The target is trans-aconitate 2-methyltransferase from Actinomycetes. Its binding site consists mainly of helices and loops, with aromatic side chains interspersed among charged and polar groups.

Target sequence: MWNPDVYLAFADHRSRPFFDLTARIDCSEPRRVVDLGCGPGNLTATFAQRWPQAVIEALDSSPEMVDAARARGVDASVGSVTDWSPAADTDVVVSNATLHWVPEHPDLVVRWAQELASGSWLAFQVPGNWEAPSHTALVDVARREQFAKSLQDMPFQEGPVVRAPADYAGLLIDAGCTVDAWETTYVHELTGPTPVLDWITGSALTAVTSRLSEEAWQQYREQLIPLLAQAYPARSDGRTFYPFRRIFVVARKN

Starting design, a 63-residue minibinder: GKKRVYYKGLLVYIPEDATIEEAFDIILEAAEEAVEKGEKDDDNIVDEEFILDFVFRMFGYDD

This is the structural model for those sequences.
């Protein structure tokens, strides 16, 4: 039996960027609030407390997550943000840590802004750590001759995955919005002999481990470790600081 | 099929269709077994909060 306490523990320390984003939405009585990429619905549920009269709409591509959200009382449905359009009564649209998975998201946010009624809000946050040494090092090693063929189709290798805050601001101003766009660097405190490697093995490096044999992965790992240790040196107290940039955009349709 | 997952250097095999809960349980059991067998120190490898974060990152729910 799935334990809802496990999801609650996850929610407790994953919430800061969501609240940093949504605190900038100055809307008193929205008719409908939409959470695009709602996950297990723990943060979505806070909208009902903030806006008790609002209809709460939620979408996630994972049936498991939608099931968890519905068990929490959130009216979630399975779907892709690429197929989503705002209903006529939509006043607030939020997408937290989701749109970077969707290459066409710059066009999507412009279209949503054009479709939203005057006075409506569109707010989103995406990770922006693709220029950090943790990412550039993993790509650099992936491009070395011994790995390049195996990793040629790995995602997030070329060009910007996300836009700079000013680029998003320009897109949404041109779509008829007033825009607040910024970035925040969250500093993670990590421990262990290879802490940044351990962190990104659960995220960016899944694309590498899935494409390499066990033997090739060990050779790749051996080449990546010294680059990460140089970029993120351990302190004498055993701590390693890992800065993680996130990009925030809050737009109000004029 | 199964995919290879490297949790803090521990190789774990997880079904490709595993749910987040199944992946969490498998990794936790593997970490506990590794400590019991003396293959890993208990220094942070049996860490449910880190395992949950790791699994959510694997499934694309990044912090």

All structures and outcomes described here are computed rather than measured, and real binding may differ.

The binder's first strand lies against target T209, L212, S213 and W217, and its first helix meets W2, E64 and M65. Its second helix reaches target Y7, H13, R14 and the stretch from W199 to S203, while the following loop meets target D60 and W101.

Trial 1 makes R4→V/F56→W. Binder R4, in the first strand, hydrogen-bonds to the target L212 backbone and touches S213; F56, in the second helix, rests on target Y7. Under this variant, interaction is predicted to be strongly disfavoured relative to the start. No reliable pose emerges. Valine lacks a hydrogen-bonding side chain and tryptophan may be too bulky, so either could be responsible.

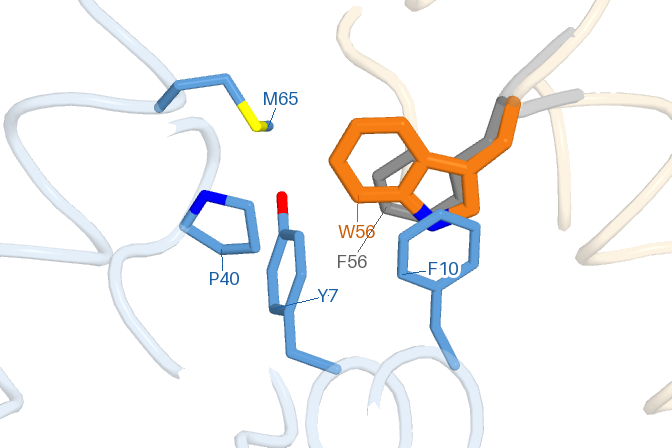
F56→W laid onto the earlier pose, with the old side chain gray, the new one orange and target Y7, F10, P40 and M65 blue. In every panel, a dashed line is a polar contact in that particular model; the text follows the consensus of the predictions, so the two can differ.

Trial 2 makes K8→H/T19→K at binder loop positions that touch target D198 and E64, respectively. The pair makes for a worse predicted binder than the start. Both contacts persist, H8 adds a hydrogen bond to D198, and binder D25 gains one to the target W2 backbone. These contacts do not explain the decline.

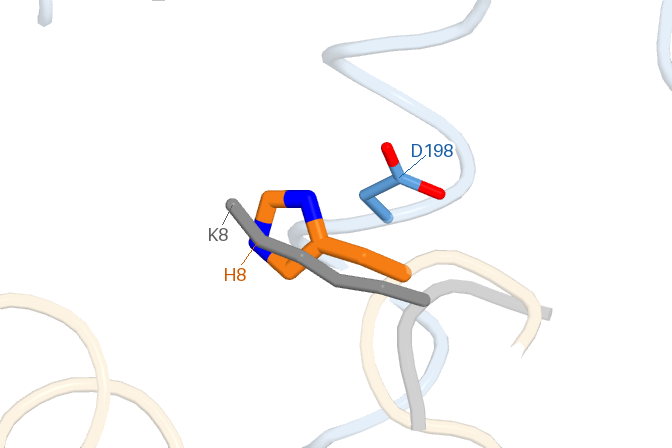
K8→H beside target D198.

Trial 3 introduces E49→L/F56→M in the second helix, where E49 only grazes target H13 and F56 lies on Y7. In the prediction, this renders the binder far less sticky toward the target. L49 meets target V6 and A9, M56 trades Y7 for F10 and M65, and binder D25 and E48 gain contacts near the target's N-terminus. These additions may not compensate for the lost aromatic pairing.

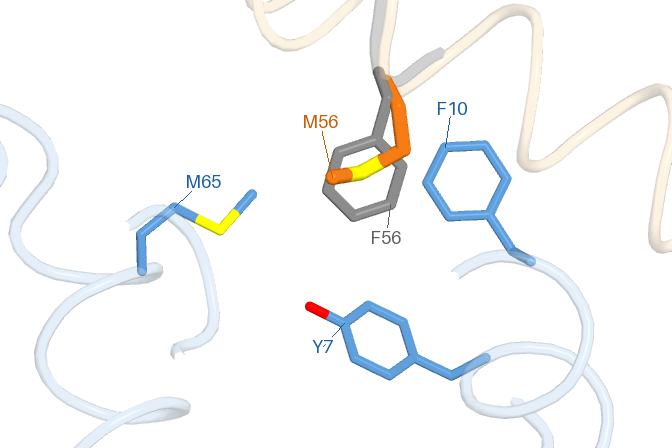
F56→M with target Y7, F10 and M65.

Trial 4 tests E21→M/R57→V. Binder E21, in the first helix, touches target W2; R57, in the second, hydrogen-bonds to the target W199 backbone and lies against W199 and S203. Predicted affinity stands far below that of the start, and the binder cannot be placed with confidence. A plausible cause is that valine has neither arginine's reach nor its hydrogen-bond donors.

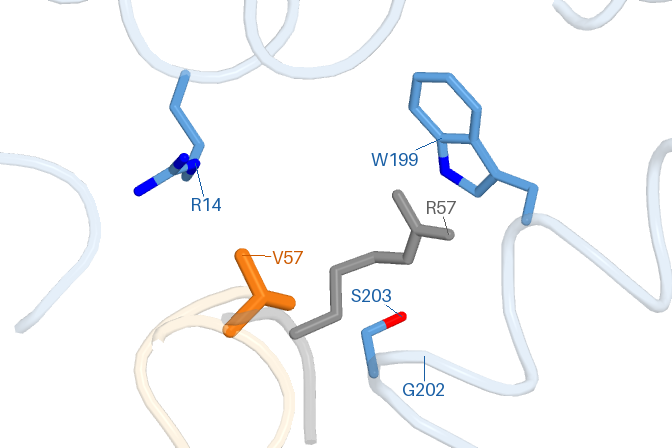
R57→V with target R14, W199, G202 and S203.

Trial 5 makes E21→I/F56→A, replacing residues that contact target W2 and Y7, respectively. Under this variant, interaction is expected to be disfavoured. I21 touches both W2 and Y7, A56 meets target F10 and R14, and binder I20 and F24 pick up target F10 and V6. The rearranged packing may only partly replace the phenyl ring.

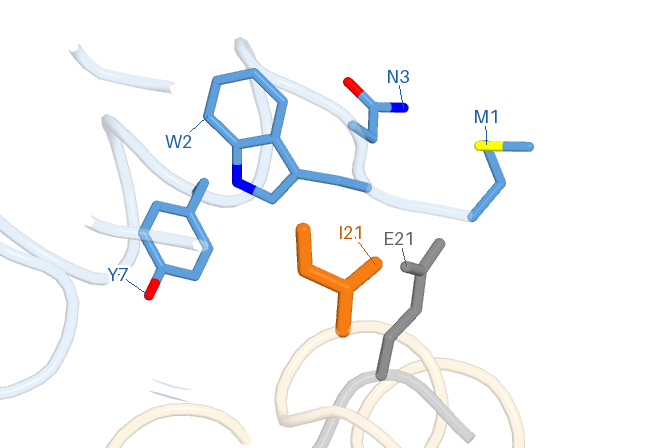
E21→I with target M1, W2, N3 and Y7.

Trial 6 introduces Y6→F/K8→L. Binder Y6, in the first strand, sits against target T209 and W217, and K8 against D198. The pair makes for a much worse modelled binder, with no dependable pose. Removing a hydroxyl and a positive charge may leave this edge poorly matched to its polar neighbours on the target.

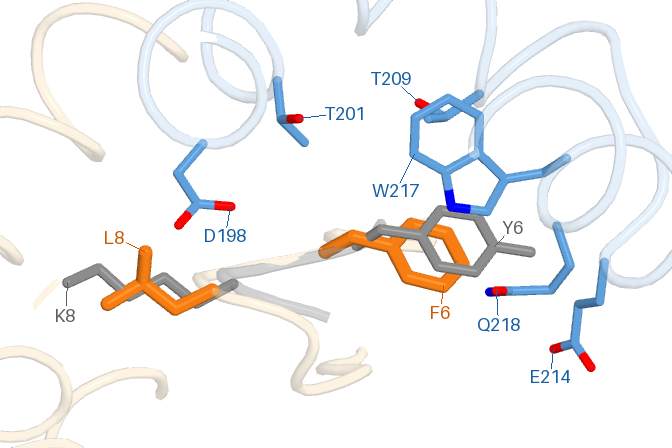
Y6→F/K8→L with target D198, T201, T209, E214, W217 and Q218.

Trial 7 tests G9→D/E21→K. Binder G9, in a loop, has no steady target contact, while E21 touches target W2. The substitutions are predicted to render the binder stickier, and both are carried forward. D9 forms a salt bridge with target R221; K21 retains W2 and adds a backbone hydrogen bond to target E64. Charge complementarity may contribute at both sites, since an acid now faces an arginine and a base replaces an acid near E64.

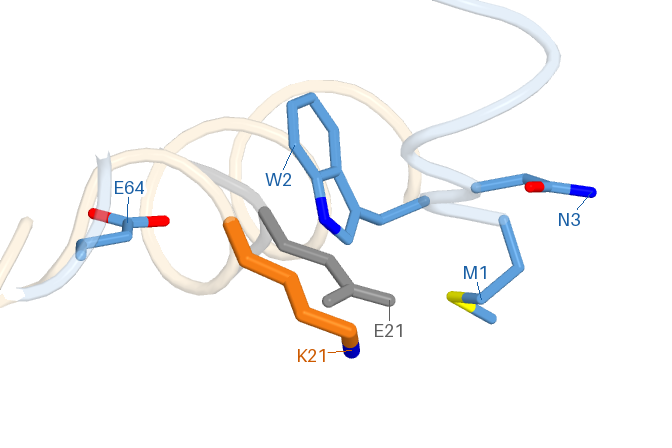
E21→K with target M1, W2, N3 and E64.

Trial 8 makes F56→I/R57→I, where F56 contacts target Y7 and R57 engages W199 and S203. Computed affinity stands far below that of the best design so far. I56 merely brushes target M65, and I57 touches R14 and S203 without the bond to W199. Binder T19 loses its contact with target E64, and I20 and G60 lose backbone hydrogen bonds to E64 and W101. The shorter, branched side chains appear to unsettle the wider interface.

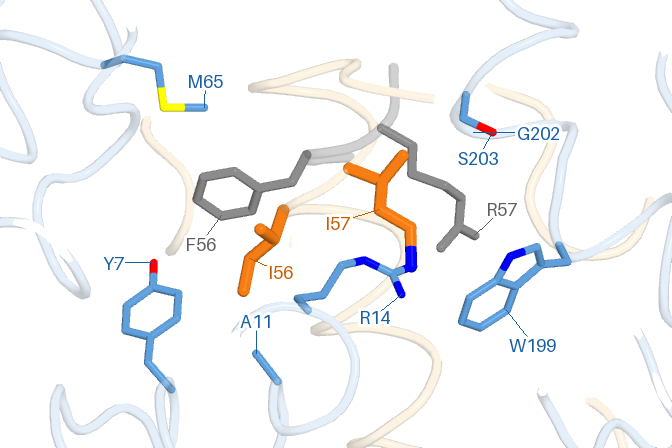
F56→I/R57→I with target Y7, R14, M65, W199 and S203.

Trial 9 introduces K8→Y/G60→D in two binder loops. K8 touches target D198, and the G60 backbone hydrogen-bonds to target W101. Under this variant, interaction is predicted to be strongly disfavoured, and no trustworthy pose results. Binder position 60 may have little room for a side chain, although losing the charge beside D198 could also matter.

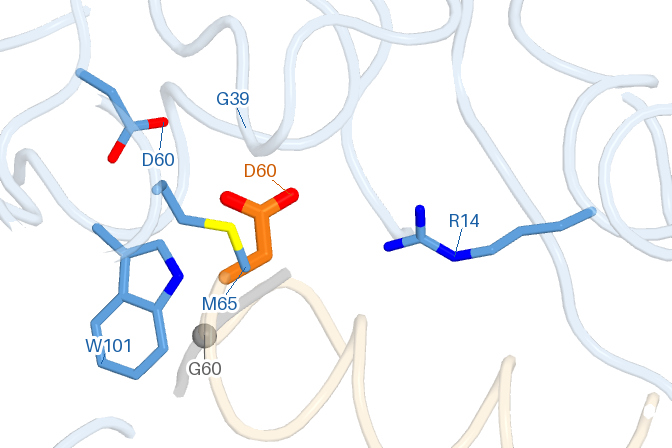
Binder G60→D with target R14, G39, D60, M65 and W101.

Trial 10 tests Y13→R/D63→E. Binder Y13, in the second strand, has no stable contact, and the terminal D63 only skims target H100, P127, S203, F244 and R246. The pair makes for a better predicted binder and is retained alongside G9→D/E21→K. R13 forms a salt bridge with target E214. E63 settles against target H100, P127, W130 and F244, with backbone hydrogen bonds to W199 and S203. The extra methylene may help seat the terminus, but its contribution cannot be separated from the salt bridge's.

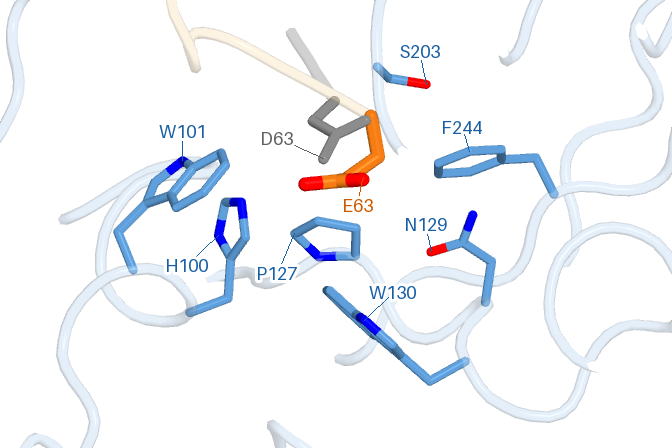
D63→E with target H100, P127, W130, S203 and F244.

Trial 11 makes R4→K/K40→Y. Binder R4 bonds to the target L212 backbone and touches S213 and E214; loop residue K40 has no lasting target contact. In the model, the change renders the binder less sticky than the best design so far. K4 keeps only the hydrogen bond, and Y40 remains unengaged. Binder D9 loses packing against target R221, although K8 gains a salt bridge with D198 and D53 gains packing against H13. Arginine's broader tip may cover the surface around S213 better.

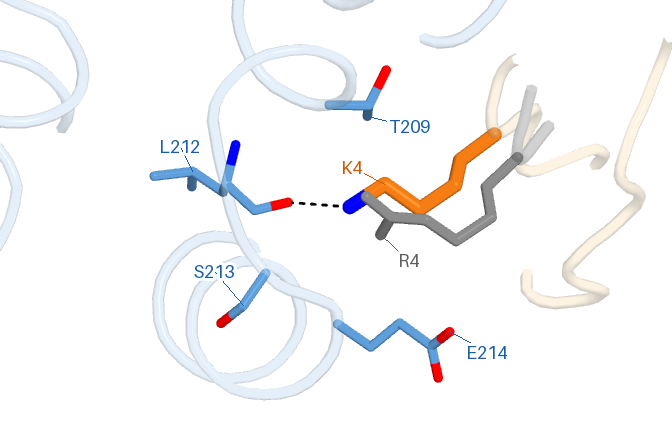
R4→K with target T209, L212, S213 and E214.

Trial 12 introduces F56→Y/E63→I. Binder F56 now contacts target Y7 and M65, while E63 occupies the H100, P127, W130 and F244 patch. Expected affinity stands below that of the best design so far. Y56 preserves the packing and adds a hydrogen bond to Y7, but I63 makes only a backbone hydrogen bond to target R246. Losing the terminal contacts is the likelier cause.

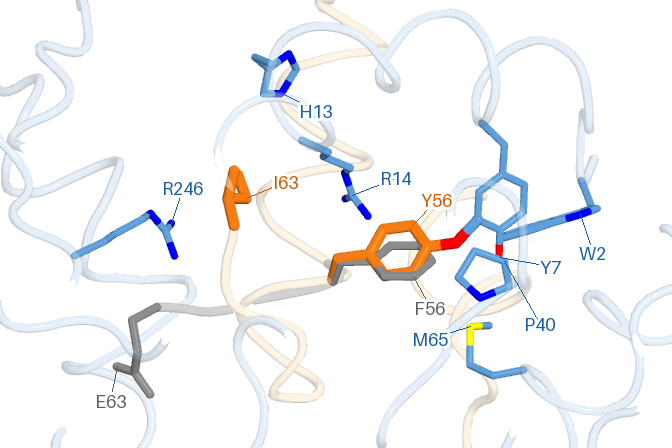
F56→Y/E63→I, with the old binder laid onto the new pose, among target W2, Y7, R14, M65 and R246.

Trial 13 tests T19→K/F50→H. Binder T19 touches target E64, and F50, in the second helix, lies against target D198. Under this variant, modelled interaction is strongly disfavoured, and the binder's placement is uncertain. Because K19 was compatible with a defined pose in trial 2, suspicion falls on the smaller, more polar histidine, though neither substitution is tested alone.

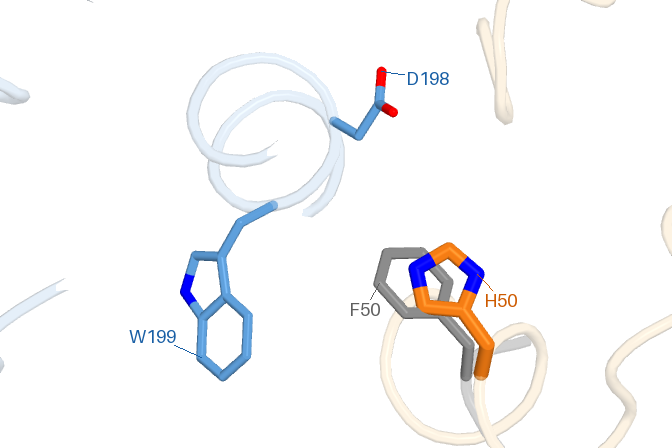
F50→H laid onto the earlier pose, with target D198 and W199.

Trial 14 makes F24→L/R57→T. Binder F24, in the first helix, rests on target W2, and R57 engages W199 and S203. The pair makes for a far worse predicted binder, without a reliable pose. Like valine and isoleucine, threonine is probably too short to reproduce arginine's bond to the W199 backbone; losing the ring beside W2 may add to the cost.

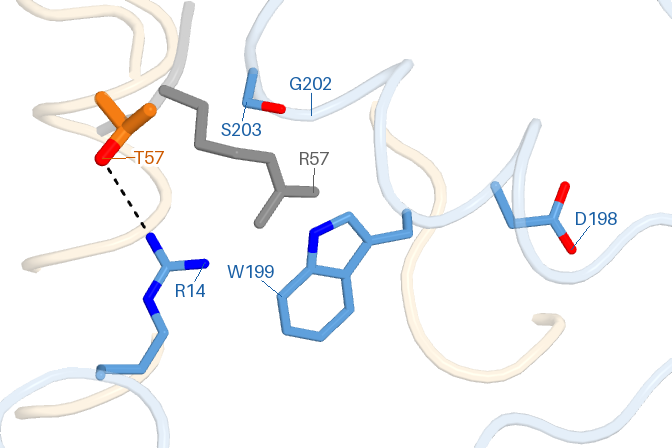
R57→T with target R14, D198, W199, G202 and S203.

Trial 15 introduces L52→Q/G60→M. Binder L52, in the second helix, contacts target W2 and Y7, and the G60 backbone bonds to W101. The substitutions are expected to render the binder far less sticky, and no well-defined complex emerges. Glutamine may be too polar for the aromatic patch, while methionine, like aspartate earlier, may crowd the glycine site.

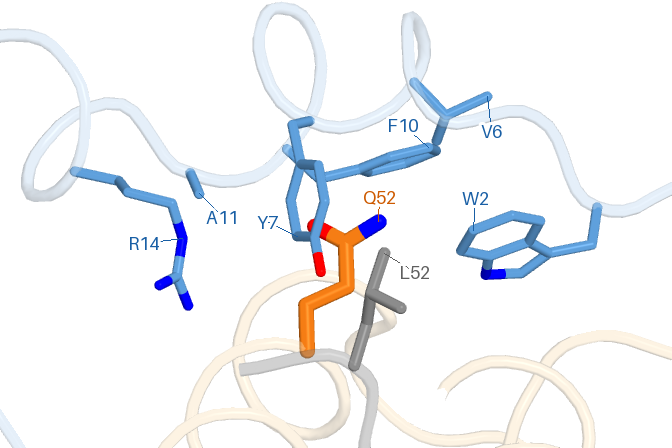
L52→Q laid onto the earlier pose, with target W2, V6, Y7 and F10.

Trial 16 tests I20→R/E63→L. Binder I20, in the first helix, lies against target E64 and M65 and bonds to E64 through its backbone; E63 occupies the patch around target H100 and W130. Predicted affinity stands far below that of the best design so far, and the pose is unresolved. Arginine may fit poorly against M65, and leucine, like isoleucine, may fail to seat the terminus.

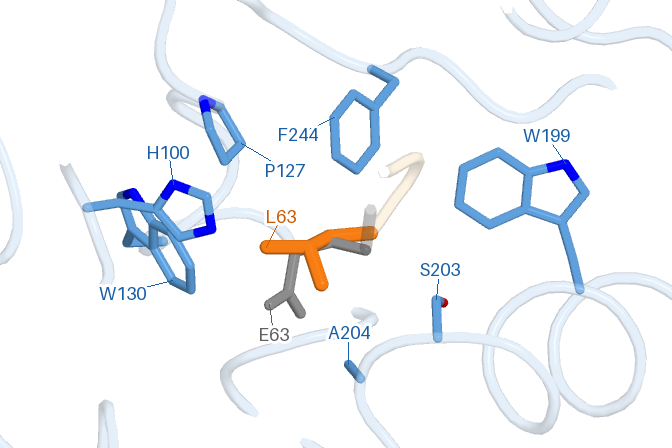
E63→L with target H100, P127, W130, W199, S203 and F244.

The best design overall comes from trial 10. It carries G9→D/Y13→R/E21→K/D63→E and is predicted to bind far better than the start, with a confidently modelled interface.

Final sequence: GKKRVYYKDLLVRIPEDATIKEAFDIILEAAEEAVEKGEKDDDNIVDEEFILDFVFRMFGYDE

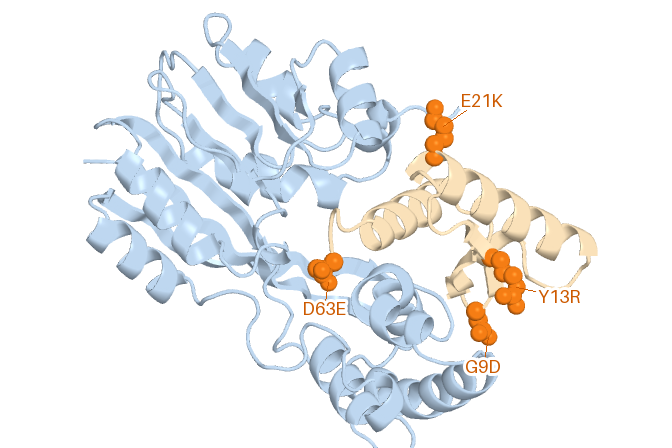
The final complex, with the target pale blue, the binder pale orange and side chains that differ from the start as orange spheres.

Because the substitutions come in pairs, preferences at single positions remain inferences. At the centre of the interface, the predictions favour a long hydrogen-bond donor, binder R57, reaching the target W199 backbone; an aromatic ring, F56, against target Y7 and M65; and a glycine, G60, beside target W101. They also favour keeping hydrophobic binder I20 against target M65, F24 and L52 against W2, and F50 beside D198. Binder D53, F54, M58 and Y61 add further contacts but are untested.

Around this centre, the predictions favour complementary charges: binder D9 opposite target R221, R13 opposite E214, K8 near D198 and K21 near E64. They also favour retaining binder R4 and Y6 along the first strand, and a terminal glutamate that reaches target H100, P127, W130 and F244. They weigh against short branched residues at binder position 57, non-aromatic or oversized residues at 56, added side chains at 60 and aliphatic residues at 63, even when the variant gains contacts elsewhere.